A site made of both strand and helix asks a binder to satisfy backbone polar groups, charged side chains and nonpolar surface at once. The addiction module toxin RelE of Helicobacter pylori poses this problem here to a 120-residue nanobody. All structures and binding outcomes are computed predictions, not measurements.

Target sequence: MLMIETSKKFDKDLKILVKNGFDLKLLYKVVENLAKEQPLAPKYKDHPLKGALKDFRECHLKPDLLLVYQIKKQENTLFLVRLGSHSELF

Starting nanobody: QVQLVESGGGMVQPGGSLRLSCAASGFISLLSVLSWVRRAPGKGPEWVSYIEILGGKTIYADSVKGRFTISRDNAKNTLYLQMNSLKPEDTALYYCARSQLFDPGVPNYWGQGTQVTVSS

Predicted structure:
């Protein structure tokens, strides 16, 4: 299982969502699968980002709720970068 | 890197109280679990209590339930263990530890410990 680490921005993103009633089970299910390096179901639309963000991936917890993350293989780490809507993150 | 430094140990008579502190430096993710683990003389490590950083869920070992209270001050990044009604069997070296949420039994950081001695 990969070690799970988060950015400070991810933690701030998550605090706001929890305050607004976000269901943590949605996040936990995806993060656990990612940390175990198990494939995500097609509905999560997991894909790599491009350009300046080429080392990052995103998936959709909801149609407009994106998780931006990076797998750092050399450090055995799943790094969670951002969590939010497309307009908030891009 | 996370560093954990315990304090607040000492000598106390049976029935007494102590409050342990664990100062955390470095970034502690919201997806973390902080815990207290103790090691009595001649015994292996024994899990005491933990707290999930997100949501504050707490769990206690049966041997300390009702006597010990784990808590955290987010502003000071400090973990506490309030120990009441102390017994001689609570004598141990107490460690603060950090684990990830999905594998709470496998600490990836811990401190050097603080000694608690309960005796007449």

Numbering is sequential along each chain and follows no antibody scheme. Each step mutates the template, the best binder so far.

The first step combines Leu31Gly in CDR1 with Leu54Met in CDR2. Leu31 rests on target Thr6, and Leu54 on target Leu14 and Leu24. The variant is likely a far poorer binder than the template. It has no reliable modelled pose, possibly because glycine removes nonpolar bulk and loosens the loop.

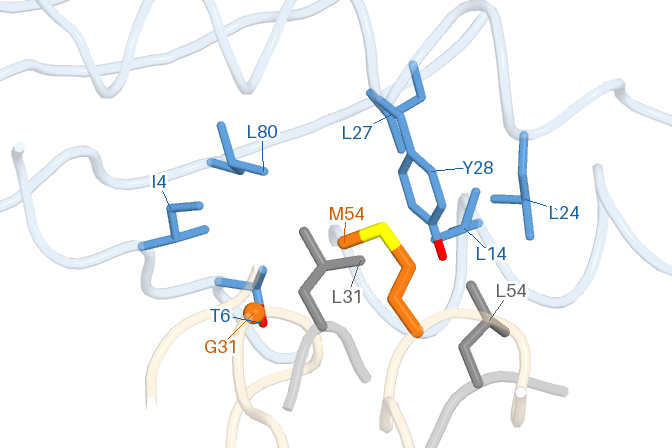
Leu31Gly and Leu54Met near target Thr6, Leu14 and Leu24, with old side chains gray, new ones orange and target residues blue. Only one of the repeated predictions is pictured each time, with dashes for its possible hydrogen bonds; a bond that most other predictions lack is treated as absent in the text.

Ser29His and Gly105His replace a serine hydrogen-bonded to target Thr6 and a CDR3 glycine without lasting contact. Introducing them increases predicted affinity, and both enter the template. His29 hydrogen-bonds to the target's Ile4 backbone and lies along Ile4, Glu5 and Thr6, while His105 stays unengaged. Broader strand coverage may help, but neither mutation is tested alone.

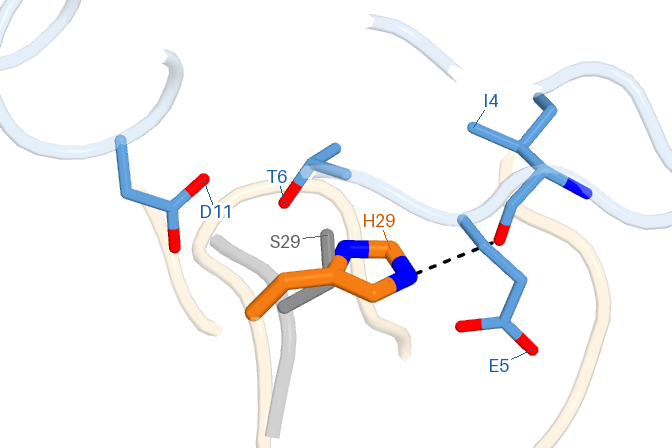
Ser29His beside target Ile4, Glu5 and Thr6.

Gln100Asn and Asn108Val alter CDR3 residues that touch target Met3; Gln100 also hydrogen-bonds to the target's Leu2 backbone. Calculations indicate that the pair strongly disfavors complex formation. No dependable pose emerges, so contacts cannot explain the loss.

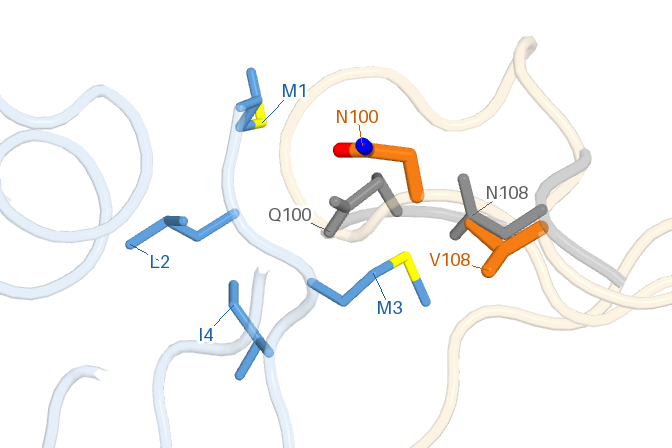
Gln100Asn and Asn108Val, overlaid on the template pose, near target Leu2 and Met3.

The next step pairs Leu30His with Phe102Trp. Leu30 contacts target Asp11, Leu14 and Lys15, while Phe102 sits among target Met1, Ile4, Tyr28, Val31 and Glu32. In the model, the variant seems to bind far less strongly than the template. Its placement is uncertain; histidine may be too polar, or tryptophan too large.

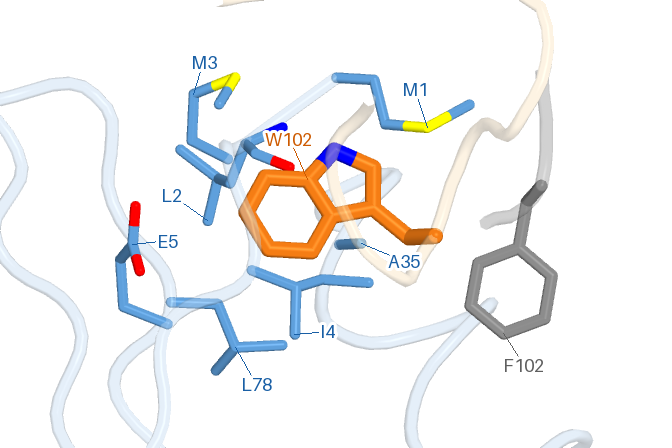
Phe102Trp, overlaid on the template pose, near target Met1, Ile4 and Ala35.

His29Ser and Asn108Val change the histidine on the target strand and the asparagine against target Met3. Predicted binding strength seems level with that of the template, which is retained. Ser29 touches target Thr6 without the backbone hydrogen bond, and Val108 still meets Met3. His29 thus appears dispensable here, and the tolerance of valine points to Gln100Asn as the likelier cause of the third step's loss.

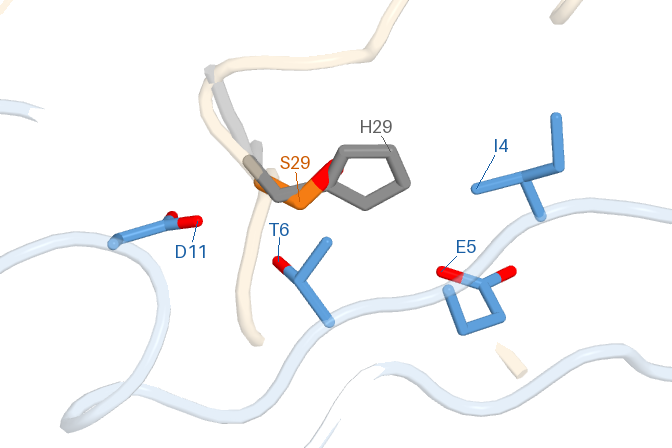
His29Ser beside target Ile4, Glu5 and Thr6.

Phe27Ile and Leu101His replace a ring lying across target Ser7, Lys8 and Asp11 and a leucine against target Tyr28. The computed outcome for target engagement is a large loss. His101 hydrogen-bonds to the Tyr28 backbone, but Ile27 disengages, and binder Phe102 loses target Tyr28 and Val31. The new bond probably cannot repay the lost packing.

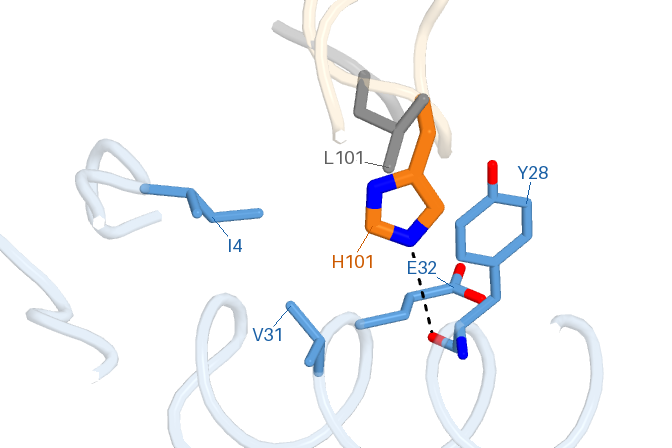
Leu101His near target Tyr28, Val31 and Glu32.

Leu30Tyr comes with Arg98Phe. Leu30 has a backbone hydrogen bond to target Asp11, while Arg98 forms a salt bridge with target Glu5 and bonds to the Ile4 backbone. The result is likely a far poorer binder. Tyr30 keeps target Asp11 and Lys15 but loses the bond, Phe98 only grazes target Met3, and the nanobody shifts. Removing the charge pair plausibly contributes.

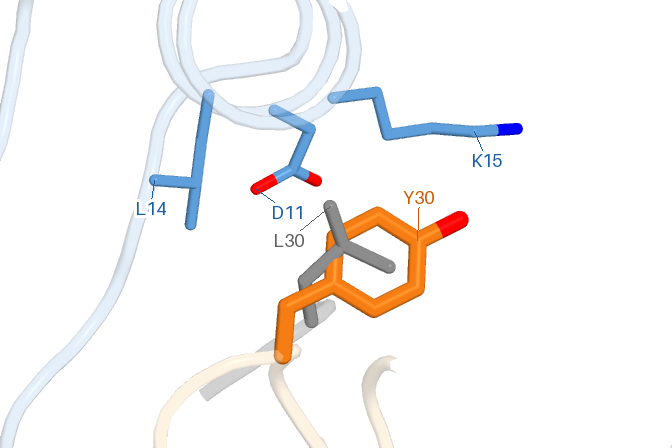
Leu30Tyr beside target Asp11, Leu14 and Lys15.

Leu31Met and Asn108Ile follow. Leu31 now lightly brushes target Ile4, Thr6, Phe10, Leu14, Tyr28 and Leu80, and Asn108 meets target Met3. Introducing the pair decreases predicted affinity. Ile108 keeps its partner, and Met31 presses against target Phe10, Leu27, Tyr28, Val31 and Leu80. However, binder Phe27 loses target Ser7 and binder Leu30 loses target Leu14, suggesting that deeper insertion displaces CDR1.

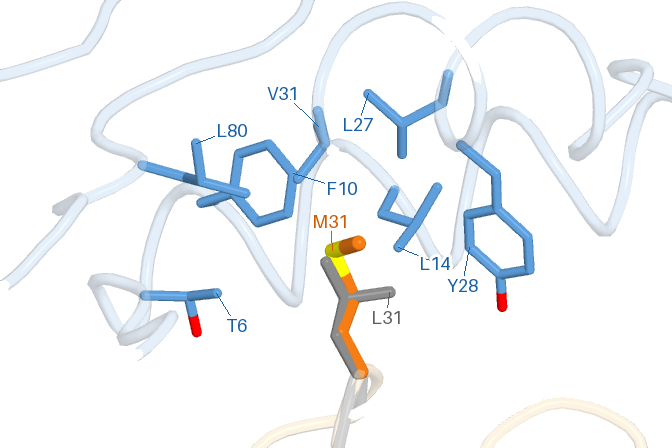
Leu31Met among target Phe10, Leu27, Tyr28 and Leu80.

Leu31Asn and Phe102Asp change that same leucine and the ring between target Ile4 and Tyr28. Calculations indicate that they strongly disfavor complex formation. No trustworthy pose results. Burying polar groups against nonpolar surface is probably costly, and target Glu32 may repel the aspartate.

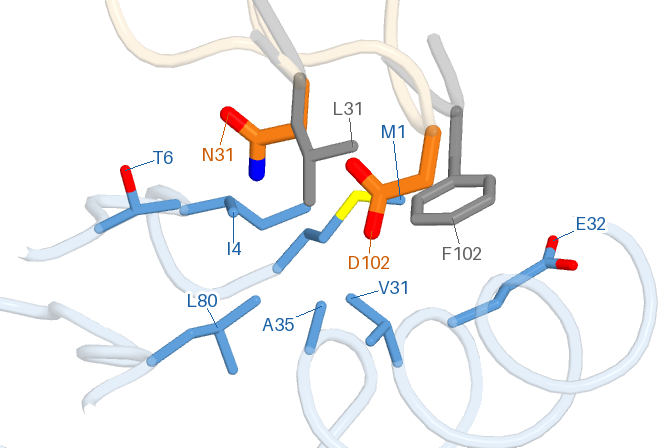
Leu31Asn and Phe102Asp, overlaid on the template pose, near target Ile4, Val31 and Glu32.

Leu31Phe and Leu54Tyr replace the leucines that skim target Phe10 and contact target Leu24, respectively. The modelled variant seems to bind far less strongly than the template. Yet Phe31 packs widely, including on target Phe10, Tyr28 and Leu80, and Tyr54 adds target Val18. These contacts do not explain the loss.

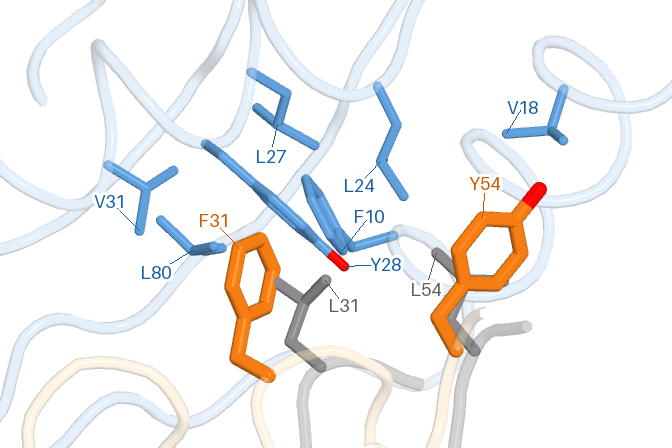
Leu31Phe and Leu54Tyr among target Phe10, Val18, Leu24 and Tyr28.

Arg98Lys and Gln100Asp alter the partners of target Glu5 and the target's Leu2 backbone. Predicted binding strength seems far lower than for the template, and the pose is unresolved. Lysine may not reproduce arginine's hydrogen-bond geometry, and aspartate adds negative charge near an acidic strand.

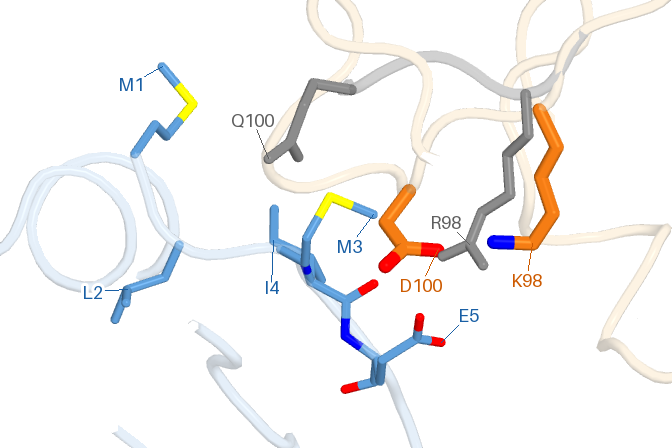
Arg98Lys and Gln100Asp, overlaid on the template pose, near target Leu2, Ile4 and Glu5.

His29Pro and Phe102Leu replace the histidine bonded to target Ile4 and the ring reaching from target Met1 to Tyr28. The computed outcome for engagement is a large loss. Pro29 makes only glancing contact, and Leu102 retains just target Ile4 and Glu32. Proline may distort CDR1, while leucine appears too small to span strand and helix.

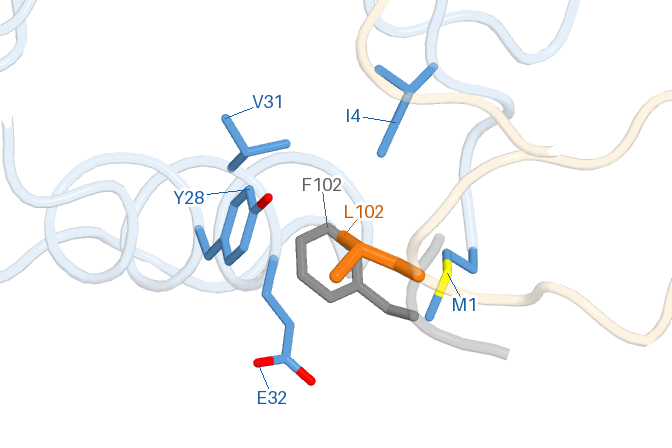
Phe102Leu among target Met1, Ile4, Tyr28, Val31 and Glu32.

Gly55Leu and Asp103Ser change a CDR2 glycine with no stable contact and a CDR3 aspartate that grazes target Met1. The variant is likely a better binder and becomes the template. Leu55 now lies against target Leu24, while Ser103 remains marginal. Added hydrophobic contact is a plausible cause, though removing the charge may also matter.

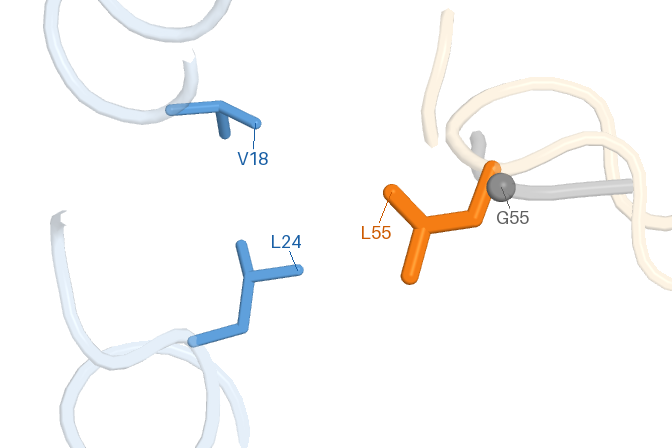
Gly55Leu near target Val18 and Leu24.

Leu55Asp and Tyr109Trp replace that leucine on target Leu24 and a tyrosine brushing target Glu5. Introducing them decreases predicted affinity. Neither new residue holds a contact, consistent with a carboxylate being ill suited to the nonpolar patch at Leu24.

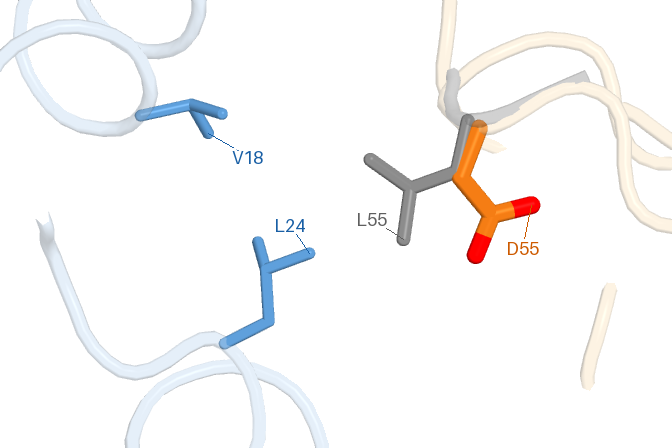
Leu55Asp near target Val18 and Leu24.

His29Asn and Arg98His alter the residues bonded to the target's Ile4 backbone and Glu5 side chain. Calculations indicate that they strongly disfavor complex formation. Asn29 preserves the backbone bond, but His98 disengages and binder Phe27 leaves target Ser7, Lys8 and Asp11. Histidine is probably too short and too weakly charged to replace arginine.

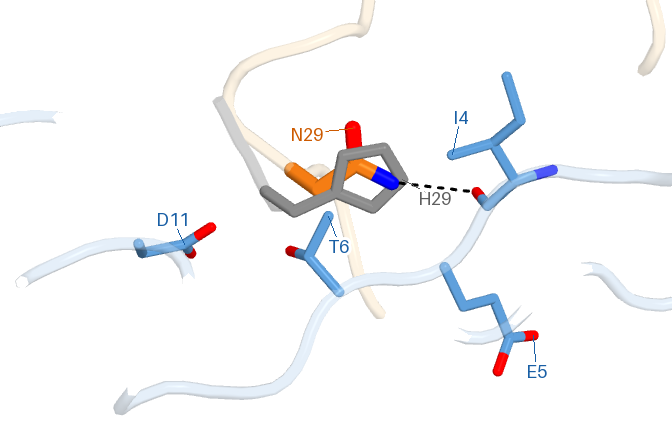
His29Asn beside target Ile4, Glu5 and Thr6.

Leu30Phe and Phe102Lys change the leucine against target Leu14 and Lys15 and the ring against target Ile4 and Val31. The variant seems, by prediction, to bind far less strongly. It cannot be placed reliably; phenylalanine may crowd the helix, and lysine would bring charge into a largely nonpolar site.

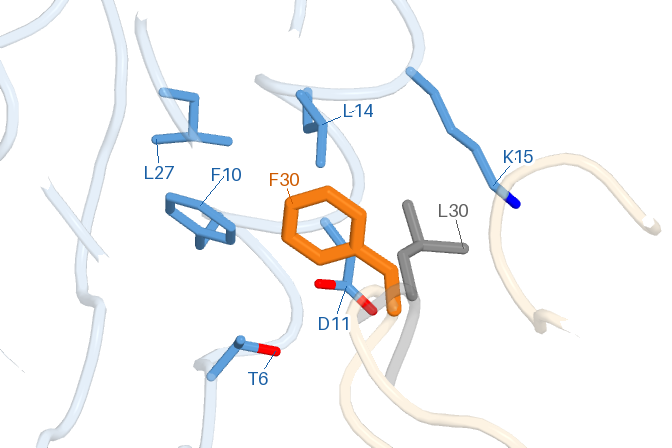
Leu30Phe, overlaid on the template pose, near target Asp11, Leu14 and Lys15.

Gln100Ser and Leu101Ile replace a glutamine now hydrogen-bonded to the target backbone at Leu2 and Ile4, and the leucine on target Tyr28. Predicted binding strength seems higher than for the template, and both are kept. Ser100 only brushes Ile4, while Ile101 stays on Tyr28. The contacts do not account for the gain, but the glutamine's hydrogen bonds appear unnecessary.

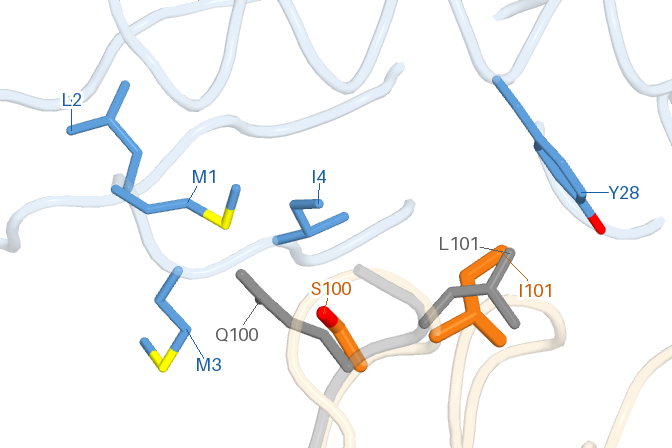
Gln100Ser and Leu101Ile near target Leu2, Ile4 and Tyr28.

The best design overall carries Ser29His, Gly55Leu, Gln100Ser, Leu101Ile, Asp103Ser and Gly105His. Its interface is modelled with confidence, and it is predicted to bind far better than the starting nanobody.

Final nanobody: QVQLVESGGGMVQPGGSLRLSCAASGFIHLLSVLSWVRRAPGKGPEWVSYIEILLGKTIYADSVKGRFTISRDNAKNTLYLQMNSLKPEDTALYYCARSSIFSPHVPNYWGQGTQVTVSS

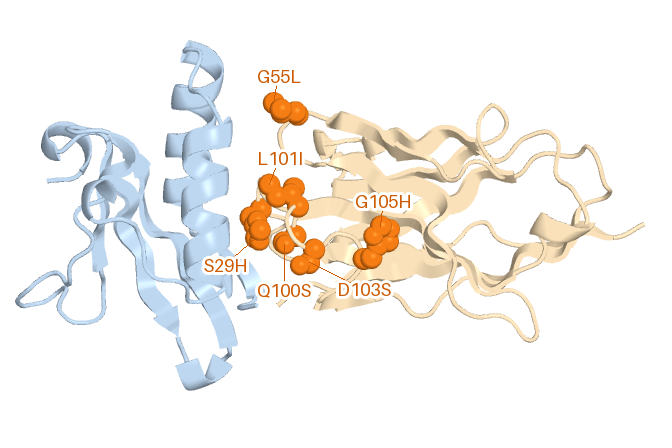
The final complex, with the target pale blue, the binder pale orange and side chains that differ from the start as orange spheres.

The predictions favor an interface carried by binder Phe102 between the target's strand and helix, Arg98 paired with target Glu5, and an aromatic Phe27 and aliphatic Leu30 around target Asp11. Around these, they favor leucines at binder positions 54 and 55 over target Leu24, and a small serine at 100 together with isoleucine at 101 against target Tyr28. Histidine at binder position 29 suits the strand backbone, although serine is tolerated there alongside valine at 108.

The predictions disfavor variants that replace Phe102 or Arg98, put rings at position 30 or acids at 55 or 100, or exchange Leu31 for something smaller, longer, bulkier or polar, even when contacts increase. Because the mutations come in pairs, each single-position preference remains an inference.